# Supplementary Note: Minibinder Variants Against a YqbH/XkdH Family Protein

The target is a YqbH/XkdH family protein from *Rhodococcus*; the sequence shown may be one domain of it.

Target sequence: MLLRHTCAVKRAVPVGTNGRKEKQQLYASVKSLFIPMPTRAEMENQFSPGTAYDVYFPSTADIKTGDQLVWDGDIFNVRAVRSYKVPRIAHKHVLATREAF

Starting binder sequence (87 residues): QNFSFFDLLIEEVKKSKFGNDKSLLKFLEEQKKKKGEQFRIIFPDESRAKVMAKFLVEQFEEAGSSSEEAKKGLKEYFDEAIEQNFQ

Folding the sequences together gives this model.
Amino acid sequence: MLLRHTCAVKRAVPVGTNGRKEKQQLYASVKSLFIPMPTRAEMENQFSPGTAYDVYFPSTADIKTGDQLVWDGDIFNVRAVRSYKVPRIAHKHVLATREAF
Amino acid sequence: QNFSFFDLLIEEVKKSKFGNDKSLLKFLEEQKKKKGEQFRIIFPDESRAKVMAKFLVEQFEEAGSSSEEAKKGLKEYFDEAIEQNFQ
């Protein structure tokens, strides 16, 4: 299977009625594929070495810039999302960076 | 650059259930001639190009696509990728 990983997705969502937002887990288990970005591409995008990933999702996955992905014990910040809508090979290609803690 | 995205894709097609389809392979060689330079910019890194080539072919295999369906889908993918990267 191509999308052999699973991740949780967190997003800042409104809590209450006063405009306050908190990061909450929207989805516990989303099919995905995490591939470390090659060092050359990482440097070209000005990411810190060893932090950047290409992440692939099904086209139906609800993933947005600013989301956090939780995978393999790490937190990743979604930096960009591209949607390819071609039938039978539709997917989302996500650029994400591992959060240092 | 010492690789071509289309050559990587052709190699994945040859490994797949589509590997004996000469019309599909000829189509991809023609696409290489027409779009090779644009895809050199879209996929400047061989590792990322390999991942995408493998992904595309495996998606058509898992979908149970015919060779004609794969050809049409790949053409649409190439056009969409160019549109997204070159406006």

Every structure and every outcome below is computed; none has been measured.

## 1. D45R/E69P/Q84R

This variant changes three binder positions in the starting design, which is the first best design so far. Asp45, in a loop, rests on target Pro38. Glu69, in helix 4, lies against target Arg88 and forms a salt bridge with it. Gln84, also in helix 4, contacts Tyr84 of the target and hydrogen-bonds through its side chain to the backbone of Ser83.

Annotation for the binder: D45R/E69P/Q84R is predicted to make it bind the target far worse. The starting design is retained. The model gives no reliable placement for any of the three new residues, so there are no new contacts to read. One plausible reason is charge: the substitutions remove two acids and add two arginines near a target surface that already carries Arg40, Arg82 and Arg88. The three effects cannot be separated.

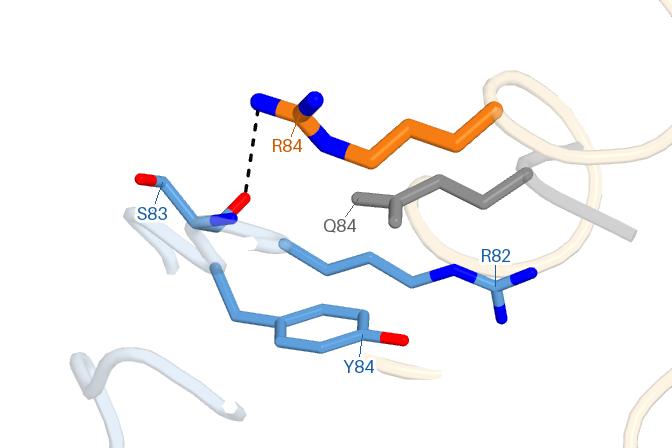
Close-up of Q84R with target residues Arg82, Ser83 and Tyr84; the old side chain is gray, the new one orange and the target blue. Dashes in these pictures mark polar contacts in a single prediction; the discussion ignores those that don't recur across predictions.

## 2. Q59M/E80Q

Gln59, in helix 3 of the binder, contacts target Leu2 and Ile89. Glu80, in helix 4, lies against Tyr84 and Val86, and its side chain hydrogen-bonds to the backbone of Lys85.

Q59M/E80Q is predicted to be favorable for binding, and the variant becomes the best design so far. Met59 keeps both of its predecessor's contacts and adds His91. Gln80 reproduces all of Glu80's contacts without the negative charge. A likely contribution is that a long nonpolar side chain suits the surface around Leu2 and Ile89 better than an amide does, though the pair was modelled only together.

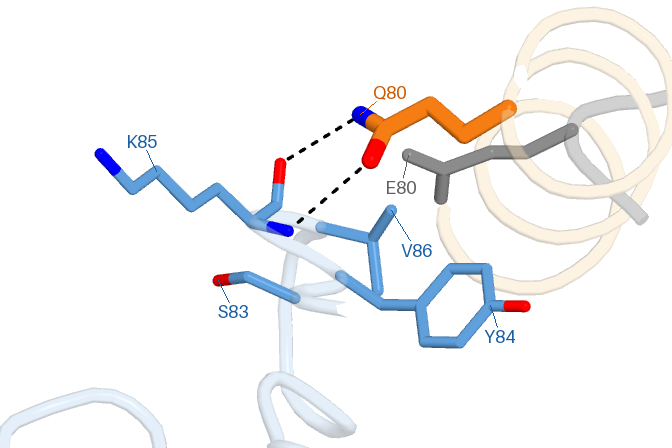
Close-up of E80Q with target residues Ser83, Tyr84, Lys85 and Val86.

## 3. F60A/S65A

Phe60, near the end of helix 3, lies against target Arg88 and Ile89. Ser65, in the loop that follows, only grazes Arg88.

As a variant of the best design so far, F60A/S65A is predicted to be a far stronger binder of the target, and it is carried forward. Ala60 retains only a marginal contact with Ile89, while Ala65 now sits against Arg88. Nearby, the Glu62 side chain hydrogen-bonds to the backbone of Leu2, the backbone of Ala63 hydrogen-bonds to Arg88, and Leu74 reaches Ile89. Removing the bulky phenyl ring may let these neighbors settle closer, but the share owed to each substitution is unknown.

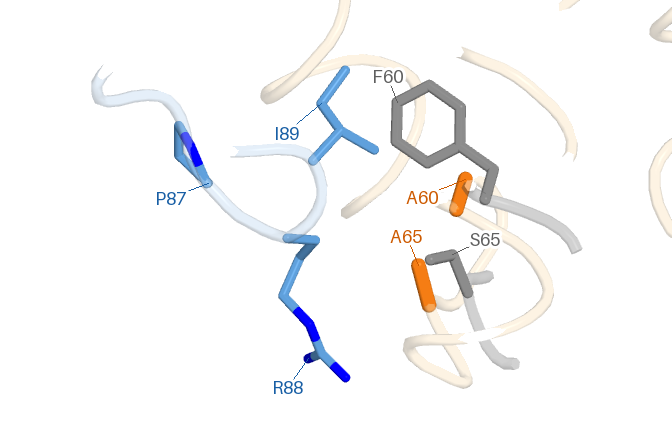
Close-up of F60A and S65A with target residues Pro87, Arg88 and Ile89.

## 4. E62I/G64Y

Glu62, in helix 3, hydrogen-bonds through its side chain to the backbone of target Leu2. Gly64, in the loop after the helix, has only slight contact with Arg88.

The binder with E62I/G64Y is modelled as a far weaker hit than the best design so far, which stays in place. Ile62 contacts Leu2 without the hydrogen bond. Tyr64 gains a good deal locally: its side chain hydrogen-bonds to the backbone of Pro87 and lies against Arg88 and Ile89. Elsewhere, Met52 loses His91, Met59 loses Leu2 and Ala65 loses Arg88. The size of the tyrosine may push neighboring residues out of place, at a cost above its own gains.

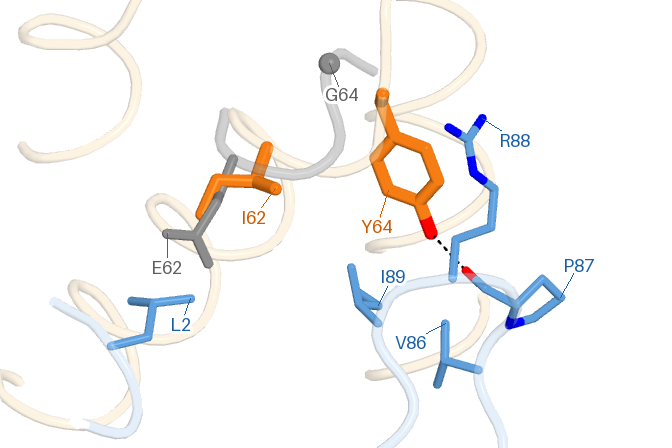
Close-up of G64Y and E62I with target residues Leu2, Val86, Pro87, Arg88 and Ile89, the old binder laid onto the new pose.

## 5. F55L/M59A

Both positions are in helix 3. Phe55 contacts target Leu2, Leu3, Tyr56 and His91; Met59 contacts Leu2, Ile89 and His91.

Log: mut=F55L/M59A vs ref=the best design so far -> predicted far worse. The reference is kept. Leu55 loses Leu3 but holds the other three contacts, whereas Ala59 keeps only Ile89. The Glu62 hydrogen bond to Leu2 also disappears. Both new side chains are smaller, so the likely cost is nonpolar surface no longer covered; the pair does not show which loss matters more.

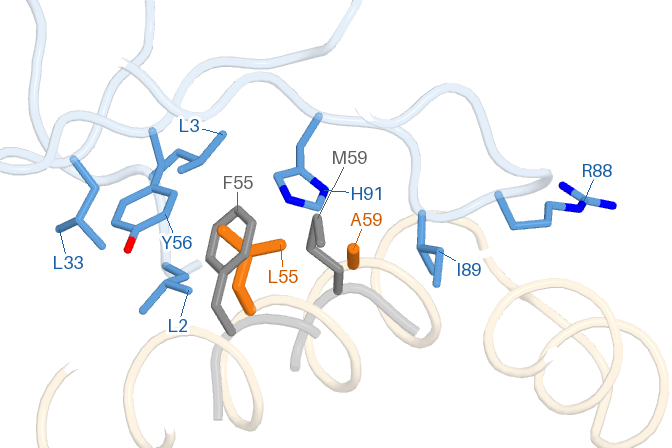
Close-up of F55L and M59A with target residues Leu2, Leu3, Leu33, Tyr56, Arg88, Ile89 and His91.

## 6. L56V/E69V

Leu56, in helix 3, makes only marginal contact with target Ile89 and His91. Glu69, in helix 4, contacts Arg88 and forms a salt bridge with it.

Annotation for the binder: L56V/E69V is expected to make it bind the target far worse, and the best design so far is unchanged. Val56 contacts Ile89 a little more firmly. Val69 still touches Arg88 but can no longer pair with its charge, and the Glu62 hydrogen bond to Leu2 is lost. These changes do not fully explain so large a drop.

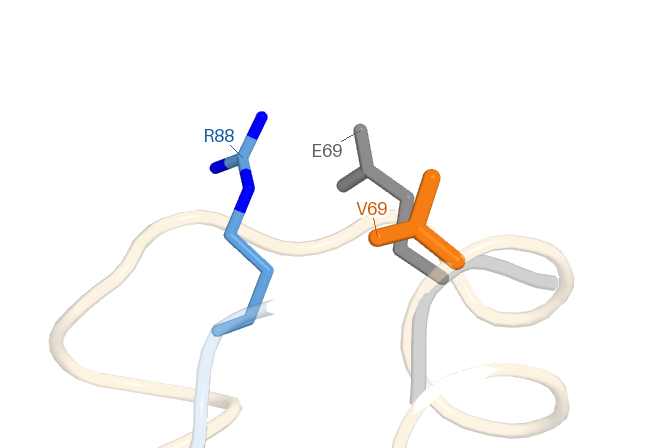
Close-up of E69V with target residue Arg88.

## 7. E62I/L74M

Glu62, in helix 3, again starts from its side-chain hydrogen bond to the backbone of target Leu2. Leu74, in helix 4, rests on Ile89.

E62I/L74M is predicted to be unfavorable for binding, and the variant is not carried forward. Ile62 exchanges the hydrogen bond for nonpolar contact with Leu2, Met74 has little left of the Ile89 contact, and Met52 loses His91. An exposed backbone group on Leu2 would plausibly favor a polar partner over isoleucine, but L74M may contribute to the loss.

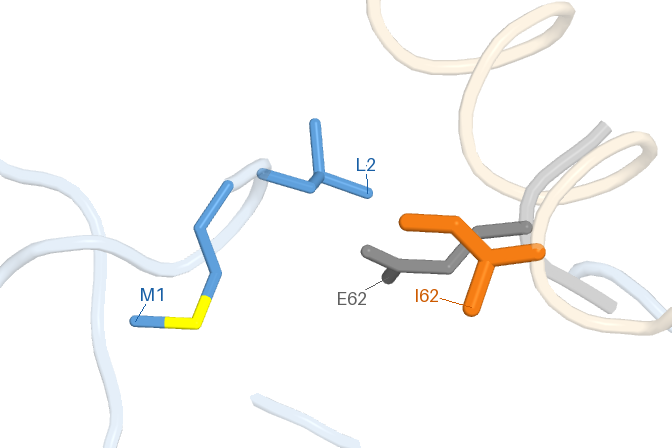
Close-up of E62I with target residues Met1 and Leu2.

## 8. R48F/Q80L

Arg48, in helix 3, contacts target Met37 and Pro38 and forms a salt bridge with Asp54. Gln80, in helix 4, contacts Tyr84 and Val86, and its side chain hydrogen-bonds to the backbone of Lys85.

As a variant of the best design so far, R48F/Q80L is predicted to be a far weaker binder of the target, and the earlier design stands. Phe48 spreads over Ile35, Pro38, Asp54 and Tyr56, while Leu80 keeps only Tyr84. Despite the broad contact of the new ring, it leaves the charge of Asp54 unpaired, a likely part of the cost.

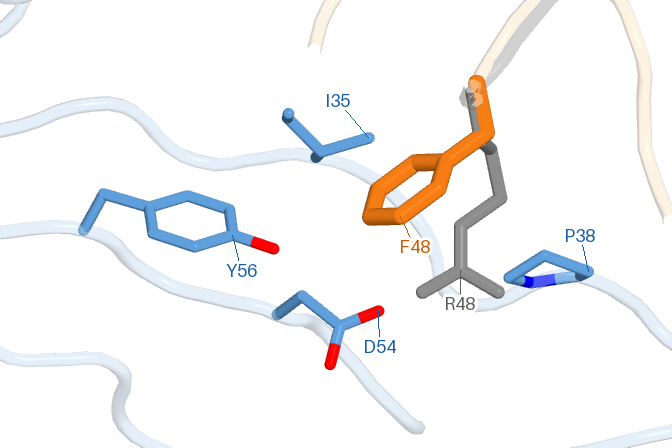
Close-up of R48F with target residues Ile35, Pro38, Asp54 and Tyr56, the old binder laid onto the new pose.

## 9. A49G/V51T/M52K

All three positions are in helix 3. Ala49 has no steady contact with the target. Val51 contacts target Ile35 and Tyr56, and Met52 contacts Tyr56 and His91.

The binder with A49G/V51T/M52K is modelled as a stronger hit than the best design so far and takes its place. Gly49 remains without steady contact, and Thr51 keeps Ile35 but loses Tyr56. Lys52 lies against Tyr56 and His93 and hydrogen-bonds to both His91 and His93. Met59 also reaches Ala90. The polar lysine probably suits the two histidines better than methionine does, although the three substitutions were modelled together.

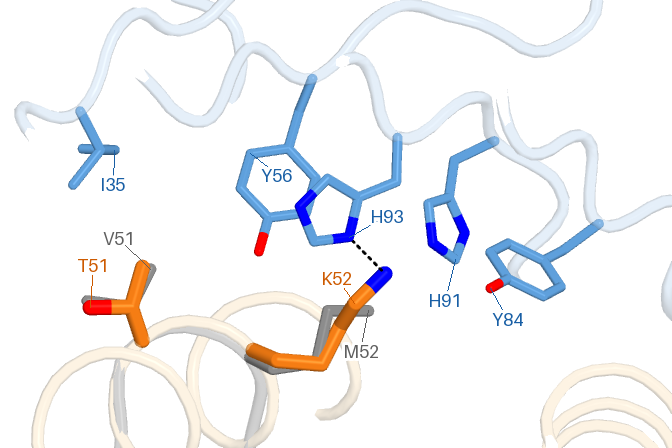
Close-up of M52K and V51T with target residues Ile35, Tyr56, Tyr84, His91 and His93.

## 10. E69M/Q80N

Both positions are in helix 4. Glu69 contacts target Arg88 and holds a salt bridge with it. Gln80 contacts Tyr84 and Val86, with a side-chain hydrogen bond to the backbone of Lys85.

Log: mut=E69M/Q80N vs ref=the best design so far -> predicted about equivalent. The reference is kept. Met69 still lies along Arg88 without the salt bridge, and Asn80 keeps only Tyr84. The backbone hydrogen bond from Ala63 to Arg88 is lost, while Phe55 gains Leu33. The contacts lost here may matter less than they appear to, or the two substitutions may offset each other.

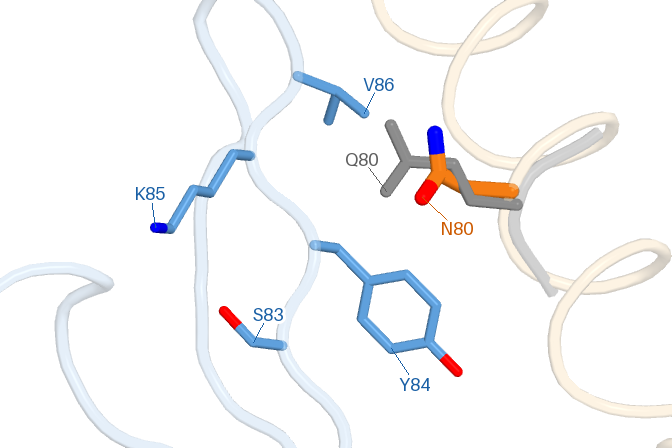
Close-up of Q80N with target residues Ser83, Tyr84, Lys85 and Val86.

## 11. M59N/Q84G

Met59, in helix 3, contacts target Leu2, Ile89, Ala90 and His91. Gln84, in helix 4, contacts Arg82 and hydrogen-bonds through its side chain to the backbone of Ser83.

Annotation for the binder: M59N/Q84G is predicted to make it bind the target worse, so the best design so far remains. Asn59 keeps Leu2 and Ile89 and gains a side-chain hydrogen bond to the backbone of Ile89, but loses Ala90 and His91. Gly84, with no side chain, hardly meets Arg82. Asparagine is shorter and more polar than this largely nonpolar patch appears to favor, though Q84G may share the cost.

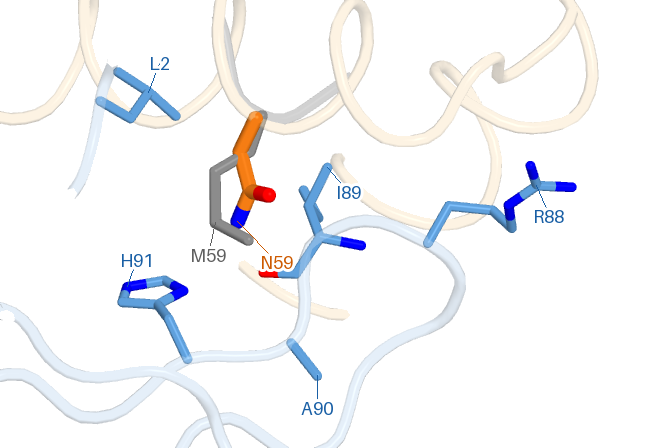
Close-up of M59N with target residues Leu2, Arg88, Ile89, Ala90 and His91.

## 12. F55M/Y77F

Phe55, in helix 3, contacts target Leu2, Leu3, Tyr56 and His91. Tyr77, in helix 4, contacts Tyr84 and His91.

F55M/Y77F is predicted to be unfavorable for binding, and the variant is set aside. Met55 keeps only Tyr56, whereas Phe77 keeps both of tyrosine's contacts; Met59 also loses Ala90. The visible loss is mostly at position 55, which suggests that the aromatic ring is useful there, but a cost from Y77F cannot be excluded.

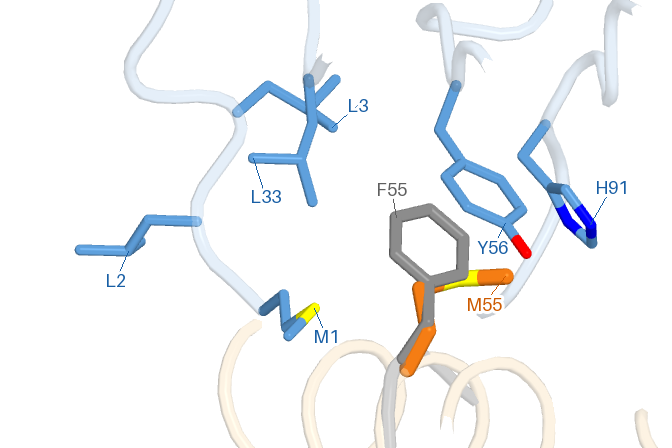
Close-up of F55M with target residues Met1, Leu2, Leu3, Leu33, Tyr56 and His91.

## 13. T51F/G73M

Thr51, in helix 3, contacts target Ile35. Gly73, in helix 4, lightly brushes Val86, Pro87 and Ile89.

As a variant of the best design so far, T51F/G73M is predicted to be a weaker binder of the target and is not adopted. Phe51 contacts Leu33, Ile35 and Tyr56, and Met73 contacts Val86, Arg88 and Ile89. In return, Met59 loses Ala90, Glu62 its hydrogen bond to Leu2, and Ala65 its contact with Arg88. The added bulk probably disturbs a fit that was already close.

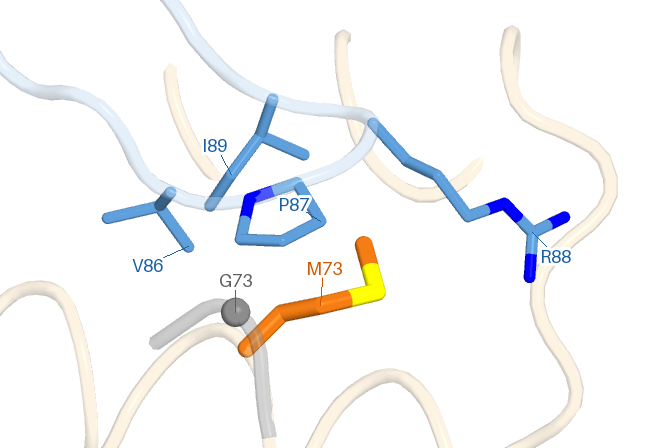
Close-up of G73M with target residues Val86, Pro87, Arg88 and Ile89.

## 14. A63Q/Q84W

Ala63, at the end of helix 3, contacts target Arg88 and hydrogen-bonds to it through its own backbone. Gln84, in helix 4, contacts Arg82, and its side chain hydrogen-bonds to the backbone of Ser83.

The binder with A63Q/Q84W is modelled as a hit comparable to the best design so far, which is retained. Gln63 keeps the backbone hydrogen bond but not the other contact with Arg88. Trp84 gives up the hydrogen bond to Ser83 and covers Arg82 and Tyr84 instead. Broad aromatic contact may roughly compensate for the lost polar one.

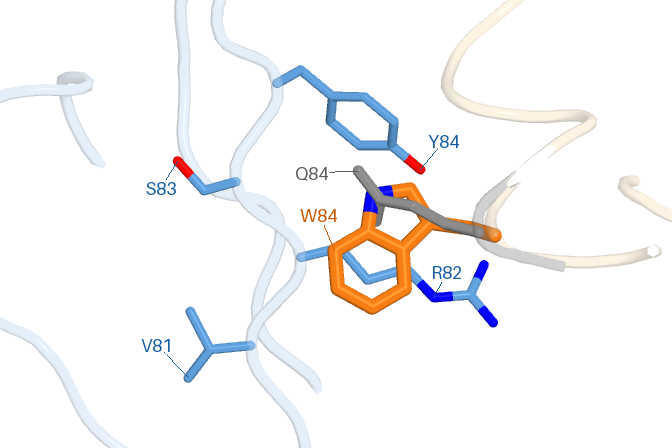
Close-up of Q84W with target residues Val81, Arg82, Ser83 and Tyr84.

## 15. K52M/Q80E

Lys52, in helix 3, contacts target Tyr56 and His93 and hydrogen-bonds to His91 and His93. Gln80, in helix 4, contacts Tyr84 and Val86, and its side chain hydrogen-bonds to the backbone of Lys85. Both substitutions restore the starting residues.

Log: mut=K52M/Q80E vs ref=the best design so far -> predicted far worse. The reference stays. Met52 contacts Tyr56 and His91 without hydrogen bonds, and Glu80 keeps only Tyr84. Met59 loses Ala90, and Glu62 trades its hydrogen bond for plain contact with Leu2. Losing lysine's polar contacts with the histidines is a likely part of the cost; the part played by Q80E is unclear.

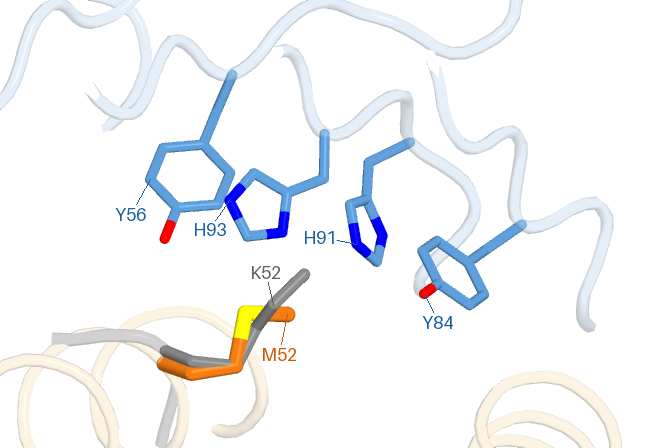
Close-up of K52M with target residues Tyr56, Tyr84, His91 and His93.

## 16. L74D/Y77A

Both positions are in helix 4. Leu74 rests on target Ile89, and Tyr77 contacts Tyr84 and His91.

Annotation for the binder: L74D/Y77A is predicted to make it bind the target far worse, and the best design so far is kept. Neither new residue is placed reliably by the model. A charged aspartate is a poor match for Ile89, and alanine is too small to replace the tyrosine ring, so both changes plausibly weaken the center of this helix's contact surface.

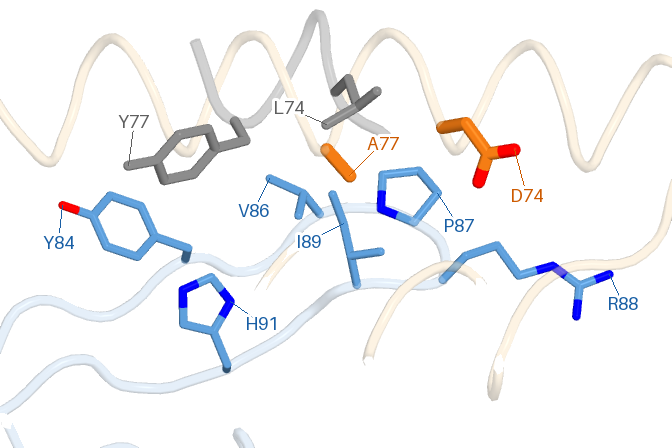
Close-up of Y77A and L74D with target residues Tyr84, Val86, Pro87, Arg88, Ile89 and His91, the variant laid onto the earlier design's pose.

## 17. T51Y/Q80S

Thr51, in helix 3, contacts target Ile35. Gln80, in helix 4, contacts Tyr84 and Val86 and has its side-chain hydrogen bond to the backbone of Lys85.

T51Y/Q80S is predicted to be neutral for binding, about level with the best design so far, which is not replaced. Tyr51 still contacts Ile35, and Ser80 keeps only Tyr84. The shorter serine gives up contacts at little apparent net cost, unless Tyr51 makes up the difference.

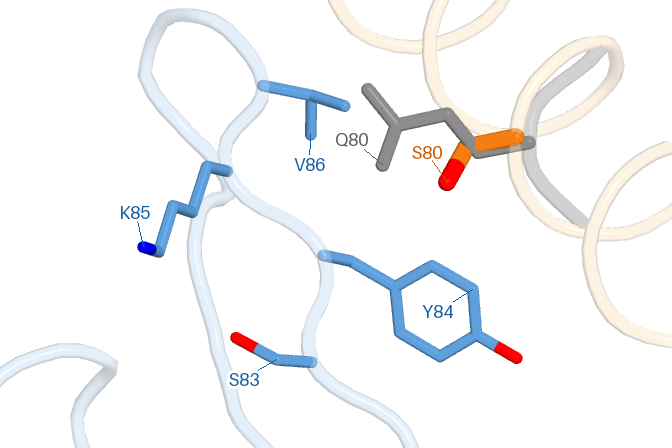
Close-up of Q80S with target residues Ser83, Tyr84, Lys85 and Val86.

## Overall best design and what the target favors

The overall best design is the A49G/V51T/M52K variant, which also carries Q59M, E80Q, F60A and S65A. It is predicted to bind far better than the starting design.

Final binder sequence: QNFSFFDLLIEEVKKSKFGNDKSLLKFLEEQKKKKGEQFRIIFPDESRGKTKAKFLVEMAEEAGASSEEAKKGLKEYFDQAIEQNFQ

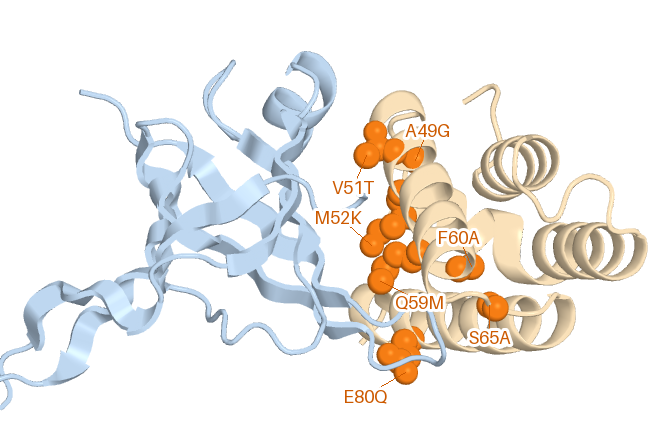
The whole final complex, with the target pale blue, the binder pale orange and the side chains that differ from the start shown as orange spheres.

The predictions favor a binder that covers the nonpolar surface around target Leu2, Leu3, Ile89 and His91 while meeting the polar and charged groups at its edges. In helix 3, position 55 appears to need a large aromatic residue, since leucine and methionine both appear in weaker variants. Position 59 favors a long nonpolar side chain over alanine or asparagine. Position 52 favors lysine, facing His91 and His93: gaining it accompanies an improvement and losing it a large decline. Arg48 suits Asp54, and Glu62 suits the backbone of Leu2; isoleucine at 62 sits in two weaker variants with different partners.

In helix 4, leucine at 74 and tyrosine at 77 are the safest choices, and aspartate and alanine there are best avoided. Glu69 pairs with Arg88, yet methionine is tolerated in one pairing, so the salt bridge may not be essential. Position 80 looks permissive toward glutamine, asparagine and serine, while leucine and glutamate appear only in far weaker pairs. Position 84 accepts glutamine or, in one pairing, tryptophan; arginine and glycine occur only in weaker variants.

Where the chain turns between the helices, small residues at 60, 64 and 65 are favored, and added bulk at 64 or 73 is a risk even when it brings new contacts. Threonine or tyrosine serves at 51, while phenylalanine appears in a weaker pair. Because every variant combines substitutions, each of these preferences is an inference about a position, not an isolated effect.